# Mutations at the interface of a minibinder with elongation factor Ts

A methionine at the end of a helix stood out in the modelled binding site on elongation factor Ts, offering both a hydrophobic side chain for packing and backbone for hydrogen bonding. The binder set against it was a helical minibinder of 90 residues.

Target sequence: MKINPKDVQRLREQTGAGVMDCKRALEEAKNDLEKAKAILREQGLDKAKEKSGRAATQGVVEAYVHAGKQGALVELNSETDFVARNDEFRKLAREIAMQVAGMGTQDVDELLEQAYIRDQSKTIRELVTELAAKTGENVQIGRIAFFKIGG

Starting binder sequence: SNMSLEELDRRLDELIREIQRIIRRGAGAISEELIEEKRRQLEALEERFEELEAMGVLPEFVEVLMFALKYVFRRMVEKYEEKKAEEAAQ

Here is the predicted structure of the unmutated complex.
């Protein structure tokens, strides 16, 4: 049975499972994407789902304030304080705070689906997922706040 | 014109908010005339932005505002085009 590379990529993006695991799951599921997801979940190979379910109670709060007139707070969570103290982790939190301050976003789900202002080929969700992959920990945006003088 | 950095900052933010309000009102609030009006406003601000950028005096957040403006403008145009496509399919 021929496996479509685009289906493998889609399954990887949706599950976080390895390329070979996604390919085997698609072969077993006869190219049925939803059945392949179920196979990966049953086998415990769904990395994105497993990772997102782990407690992420550590993190940083980063702030960005522009000219005393508008600003944002962003909570970026990790599983350990070690990851939370990492420079790349803190830099991401600052970048997200700058985007919230610029866009005026008040809803985390909306924020996650926004294109990243500095590289519109990526979403904010993708930046967070990439950091989670690099650190091996669950990384999530927790709470956000936006304030602007006069409106 | 010779808009100051502070005025560019303010105008970028104001236009971003205007476009966001239009988007929240829904596709029915968007016309081709409104798109062209906002396009002209965006282009005037971008021209000044590029002049100040060439002088090396732009703060990082002003760059963020310019990108945000382009993003919300594109979202407004997309919303209008989706409405037109739906109407044409009737």
């Amino acid at each position: 049975m021929k496996i479509n590379p685009k289906d493998v990529q889609r399954l990887r993006e949706q599950t976080g499972a390895g390329v070979m695991d996604c390919k085997r799951a698609l072969e077993e599921a006869k190219n049925d994407l939803e059945k392949a997801k179920a196979i990966l979940r049953e086998q415990g190979l769904d990395k994105a789902k497993e990772k997102s379910g782990r407690a992420a109670t550590q993190g940083v709060v980063e702030a960005y304030v522009h000219a005393g007139k508008q600003g944002a707070l962003v909570e970026l969570n990790s599983e350990t304080d070690f990851v939370a103290r990492n420079d790349e982790f803190r830099k991401l939190a600052r970048e997200i705070a700058m985007q919230v301050a610029g866009m005026g976003t008040q809803d985390v789900d909306e924020l996650l689906e926004q294109a990243y202002i500095r590289d519109q080929s990526k979403t904010i969700r993708e930046l967070v997922t990439e950091l989670a992959a690099k650190t091996g920990e669950n990384v999530q945006i927790g709470r956000i706040a936006f304030f602007k003088i006069g409106g | 014109s010779n808009m100051s950095l502070e005025e560019l900052d303010r105008r970028l933010d104001e236009l971003i908010r205007e476009i966001q309000r239009i988007i929240r009102r829904g596709a029915g609030a968007i016309s081709e005339e409104l798109i062209e009006e906002k396009r002209r406003q965006l282009e005037a601000l971008e021209e000044r932005f590029e002049e100040l950028e060439a002088m090396g005096v732009l703060p990082e957040f002003v760059e963020v505002l310019m990108f945000a403006l382009k993003y919300v403008f594109r979202r407004m145009v997309e919303k209008y085009e989706e409405k037109k496509a739906e109407e044409a399919a009737q």

All structures and outcomes here came from computational prediction, and no affinity was measured. Each trial mutated the parent, meaning the best design up to that point, and was compared with it.

At the start, binder helix 3 supplied most of the packing. Its A68 and Y71 lay against that methionine, target M103, while V64 met target M98 and I117, F67 met I117, and F61 sat among target Y64, H66, Q70, M98, A101 and G102. Binder E60 formed salt bridges with target R94 and R118. Helix 1 was more polar, with D9 at target H66, D13 and R17 at target K148, and Q20 at the backbone of M103.

## The contact faces of helices 1 and 3, and helix 2

Trial 1 changed R to D at position 17 and Y to L at position 71, and predicted affinity was lower. Binder D17 formed a salt bridge with target K148, where arginine had packed despite its like charge, and L71 still met target M103. The improved charge pairing did not explain the decline, and neither mutation could be singled out.

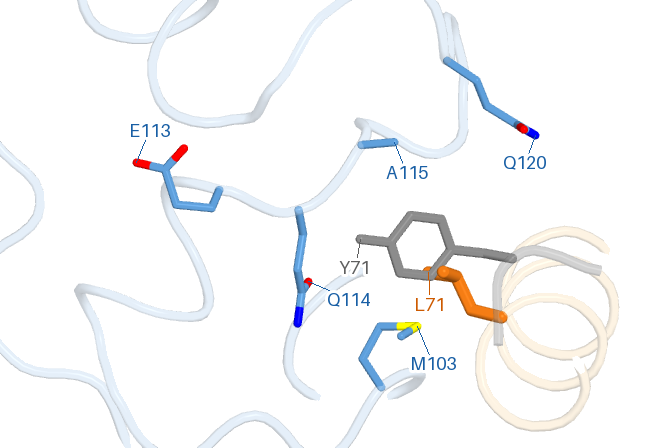
Y to L at binder position 71 near target M103, Q114, A115 and Q120, with the old side chain in gray, the new one in orange and target residues in blue. Throughout, dashed lines are the polar contacts of just the one model drawn; some don't hold up in repeat predictions, and the text doesn't count them.

In trial 2, D to S at position 9 with A to H at position 68 was predicted to be severely damaging. Binder D9 had hydrogen bonded to target H66, and A68 had rested on target M103. The mutant could not be placed reliably on the target. Serine may have been too short, or histidine too bulky and polar.

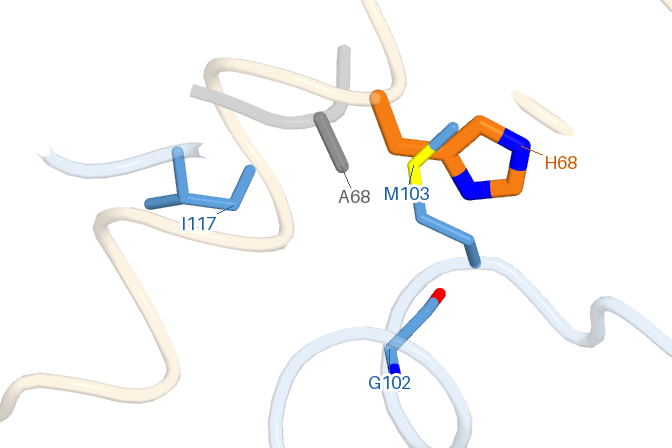
A to H at binder position 68, beside target G102, M103 and I117.

Trial 3, L to I at position 34, was predicted to be tolerated, with no appreciable change. Neither side chain at this helix 2 position made lasting contact with the target, and the parent was kept.

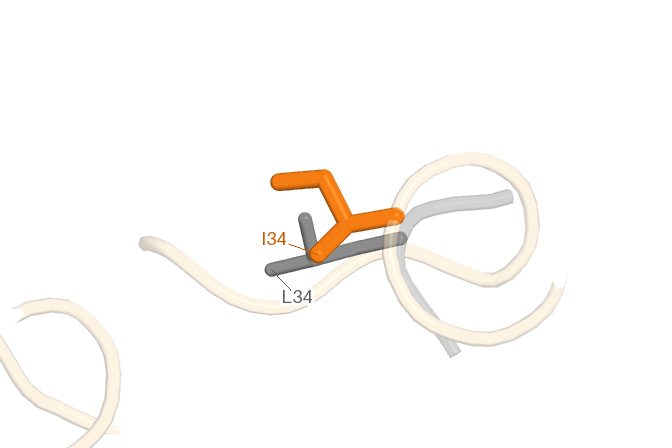
L to I at binder position 34, with no target residue near enough to show.

Trial 4 combined E to D at position 60 with F to H at position 61, giving far lower predicted affinity. No dependable model of the complex emerged. The shorter acid may have reached target R94 and R118 poorly, while histidine offered less hydrophobic surface to the pocket around target Y64 and M98.

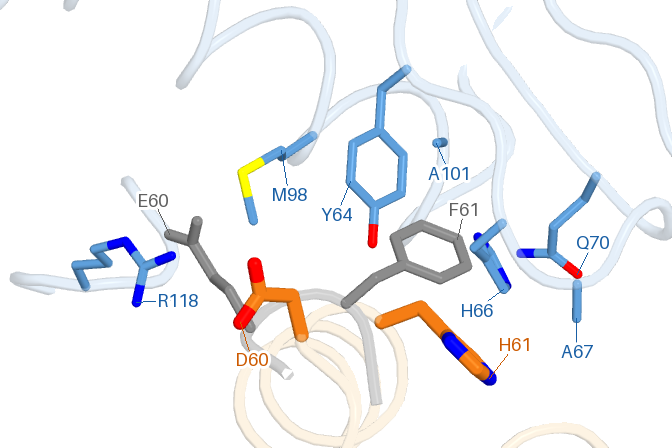
E to D at binder position 60 and F to H at position 61, with target Y64, H66, Q70, M98 and R118.

For trial 5, Q to R at position 20 and Y to F at position 71 left predicted affinity about the same. Binder R20 preserved the hydrogen bond to the backbone of target M103, although it brought a positive charge near K148, and binder F71 still packed against M103. The tyrosine hydroxyl thus seemed dispensable in this parent. Neither mutation was carried forward.

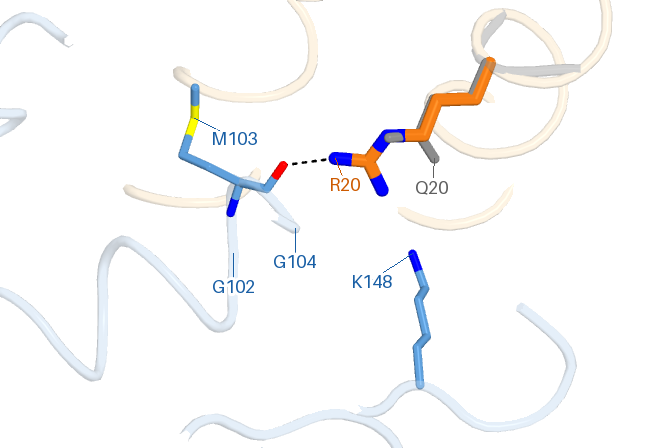
Q to R at binder position 20, with the old binder overlaid on the new pose beside target G102, M103, G104 and K148.

Trial 6 introduced R to Y at position 17 and F to L at position 61, a pair predicted to be highly damaging. It removed the arginine beside target K148 and the aromatic ring beside target Y64 and H66. The resulting binding mode was too uncertain to show what either replacement did.

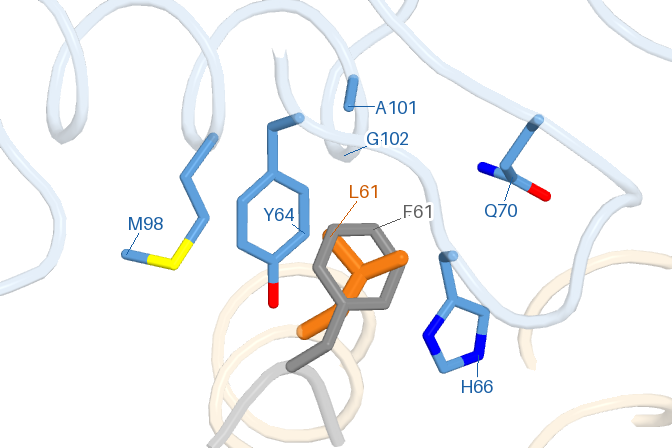
F to L at binder position 61, among target Y64, H66, Q70, M98, A101 and G102.

## The region around target H66, G102 and K148

In trial 7, D to E at position 9 gave higher predicted affinity, and the mutant became the parent. Like aspartate, glutamate hydrogen bonded to target H66 and lay against it. Elsewhere, binder L65 gained packing with target G102 and Y71 with target Q114, while R17 stopped packing against target K148. The extra methylene may have let the binder settle differently while keeping its hold on the histidine.

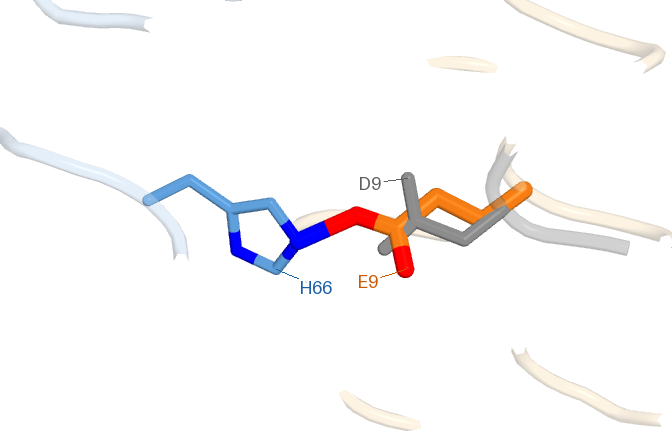
D to E at binder position 9, next to target H66.

Trial 8 changed F to D at position 61 and F to Q at position 67, and predicted affinity was much lower. The rings had occupied the pocket by target H66 and covered target I117, respectively, and the mutant had no trustworthy placement. Polar side chains were probably poor substitutes for this hydrophobic packing.

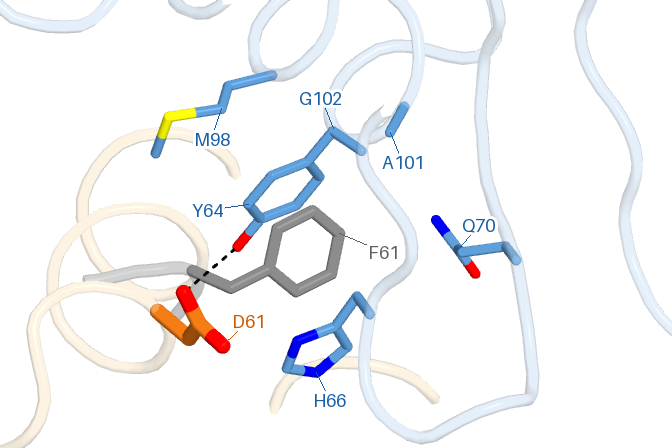
F to D at binder position 61, with target Y64, H66, Q70 and M98.

Trial 9, R to Q at position 17, was predicted to be strongly damaging. In this parent, R17 hydrogen bonded to the backbone of target G102 and M103, despite lying near the positive K148. Glutamine only grazed M103, G104 and K148. Arginine's reach and hydrogen bond donors suit the exposed carbonyls at a helix end, which apparently outweighed any repulsion.

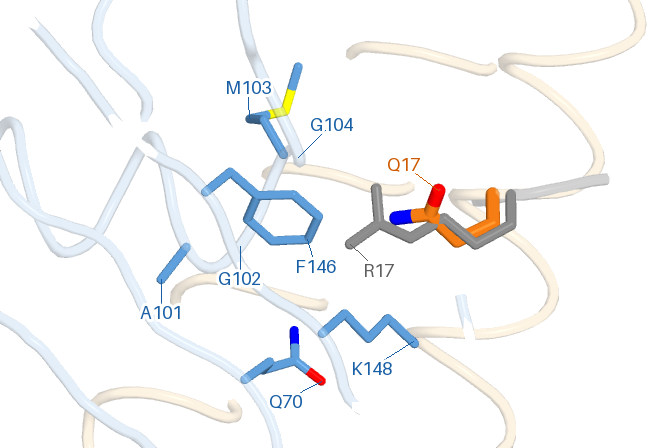
R to Q at binder position 17, near target G102, M103, G104 and K148.

With R to L at position 17 in trial 10, predicted affinity was far lower. Leucine packed against target K148, but its side chain could not replace the hydrogen bonds. Binder L65 also lost contact with target G102, and Y71 with target Q114 and A115, suggesting that the arginine helped to seat helix 3 as well.

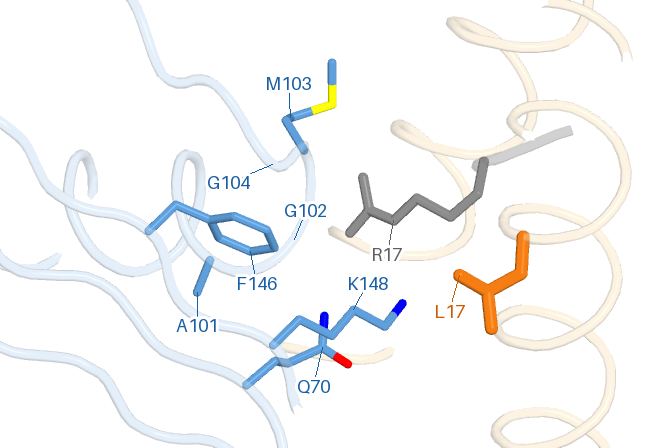
R to L at binder position 17, near target G102, M103, F146 and K148.

Trial 11 repeated E to D at position 60 and F to H at position 61 on the parent carrying E9, and the pair was again predicted to be severely damaging. Binder E60 had paired with target R118 and F61 had filled its pocket, but the mutant's position was unresolved. E9 evidently did not compensate.

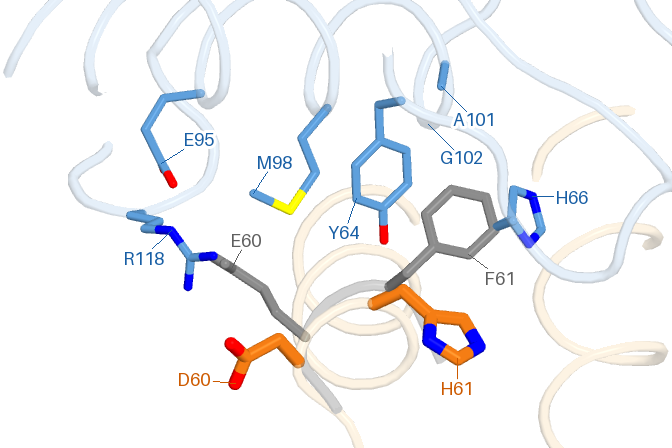
E to D at binder position 60 and F to H at position 61, with target Y64, H66, E95, M98 and R118.

Trial 12 made F to L at position 61 alone, and predicted affinity fell steeply. Phenylalanine had touched target Y64, H66, Q70, A101 and G102, whereas leucine yielded no reliable complex. Hydrophobicity alone therefore seemed insufficient, and the size and flat shape of the ring probably mattered.

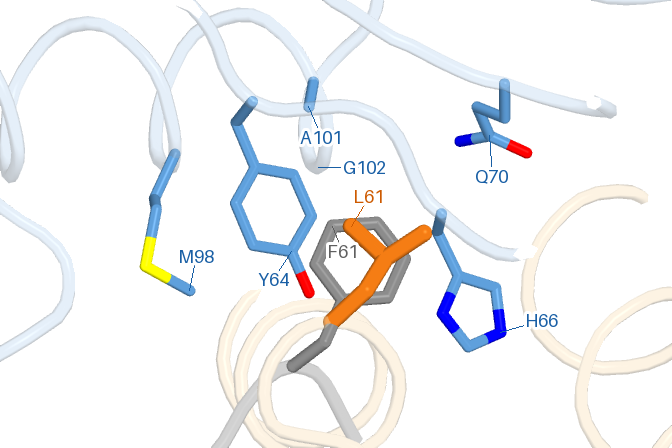
F to L at binder position 61, surrounded by target Y64, H66, Q70, M98, A101 and G102.

In trial 13, F to D at position 61 was predicted to be highly damaging on its own. Again the binder could not be positioned with confidence. Aspartate would leave much of the ring's space empty and would be costly to strip of water.

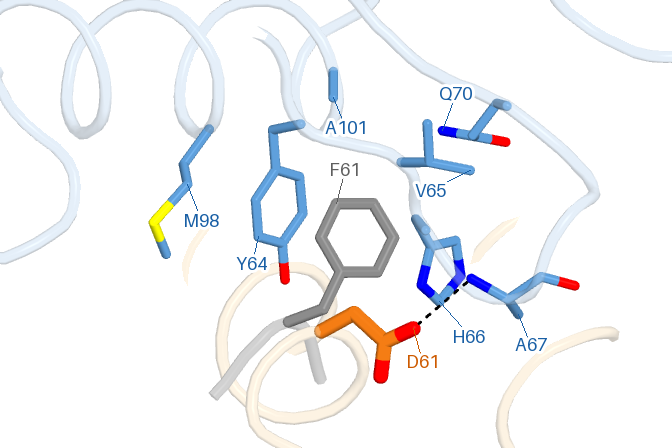
F to D at binder position 61, beside target Y64, H66, Q70, M98 and A101.

## The target loop around I117 and the binder periphery

Trial 14 paired F to L at position 67 with K to M at position 83 and was predicted to be strongly advantageous. Both mutations passed into the new parent. Binder F67 had packed against target I117, whereas L67 met both I117 and R118, and binder Y71 gained contact with target Q120. Position 83 had no persistent target contact before or after. A better fit of the branched leucine against the loop was the likelier explanation, but the mutations were not tested separately.

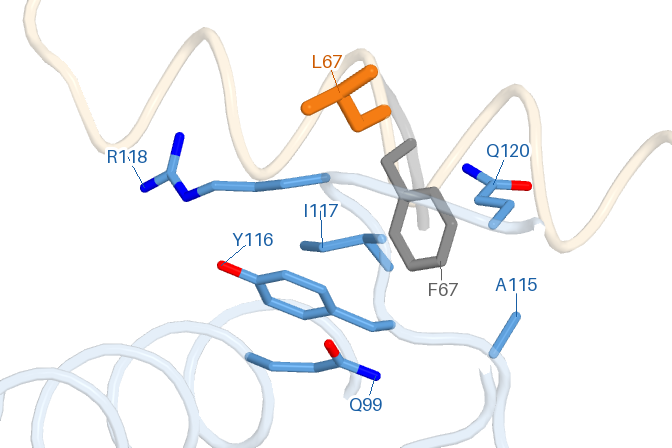
F to L at binder position 67, facing target A115, Y116, I117, R118 and Q120.

Trial 15 changed Q to F at position 20 and R to M at position 74, and predicted affinity was much lower. Binder F20 packed against target M103 in place of glutamine's hydrogen bond to its backbone. Binder R74 had hydrogen bonded to target Q120, which methionine scarcely reached. Although R17 gained packing with M103 and no longer lay close to K148, this apparently did not make up for the lost polar contacts.

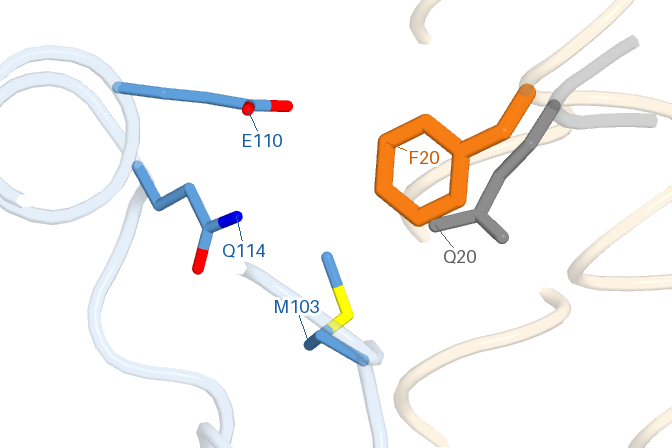
Q to F at binder position 20, with target M103, E110 and Q114.

In trial 16, E to F at position 60 together with L to A at position 67 was predicted to be very damaging. Binder F60 still lay against target M98 and R118 and removed the like charge near E95, but gave up the salt bridge to R118. Binder A67 only brushed target I117 and Q120. Either the lost ion pair or the reduced packing could have been responsible.

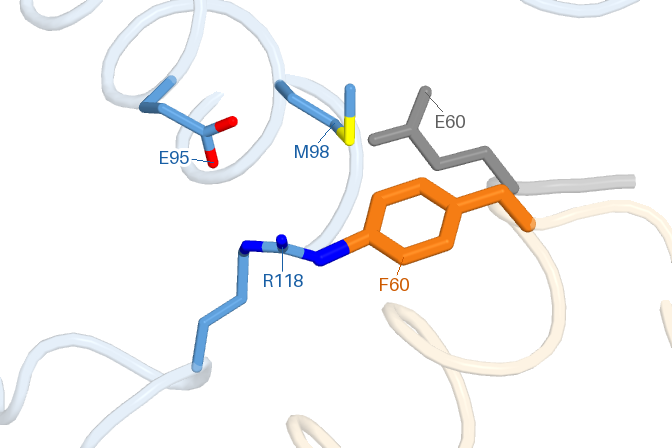
E to F at binder position 60, beside target E95, M98 and R118.

Trial 17, M to E at position 55, left predicted affinity essentially unchanged. Neither residue at this helix 2 position engaged the target consistently, and the mutation was not retained.

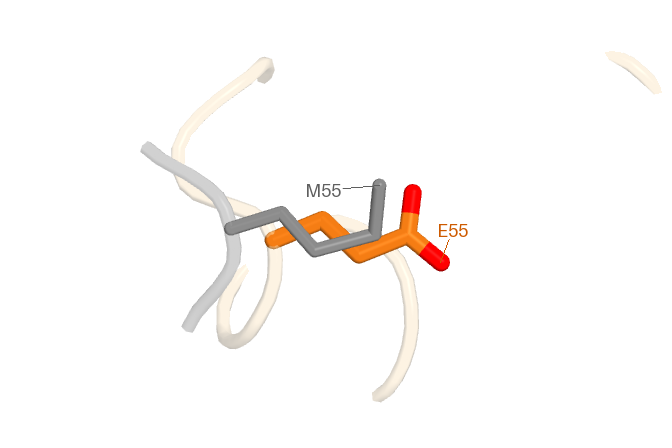
M to E at binder position 55, with no target residue close enough to draw.

## The interface as a whole

The best design came from trial 14 and carried D to E at position 9, F to L at position 67 and K to M at position 83. Its predicted affinity was far higher than that of the start, and its interface was modelled with confidence.

Final binder sequence: SNMSLEELERRLDELIREIQRIIRRGAGAISEELIEEKRRQLEALEERFEELEAMGVLPEFVEVLMLALKYVFRRMVEKYEEMKAEEAAQ

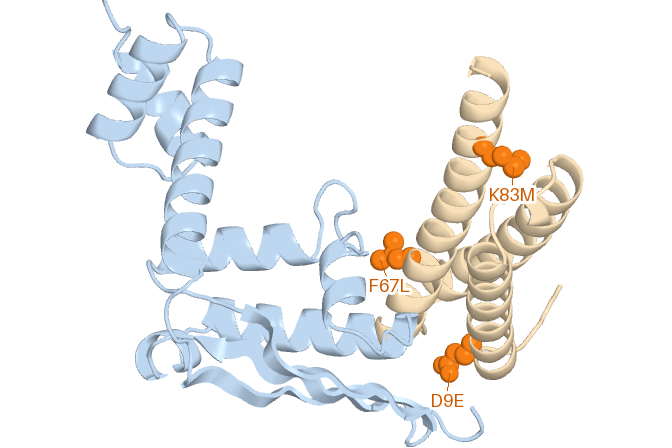
The final complex, with the target in pale blue, the binder in pale orange and side chains that differ from the start as orange spheres.

On helix 3, the predictions favored phenylalanine at position 61, in the pocket by target Y64 and H66, and a design with leucine at position 67, against target I117 and R118. Binder V64, L65, A68, Y71 and V72 completed the packing over target M98, G102 and M103, though none was mutated alone.

Around this patch, the predictions favored long polar side chains, most clearly glutamate at position 9 for target H66 and arginine at position 17 near target G102 and M103, although the arginine's backbone hydrogen bonds were not evident in the final model. Evidence for an acid at position 60 and hydrogen bond donors at positions 20 and 74 came only from paired mutations, and the salt bridge from binder D13 to target K148 went untested. The changes to avoid, according to the predictions, were replacing the ring at position 61 with a smaller or charged group, removing R17 merely to relieve a like charge, and trading the surrounding polar contacts for hydrophobic ones.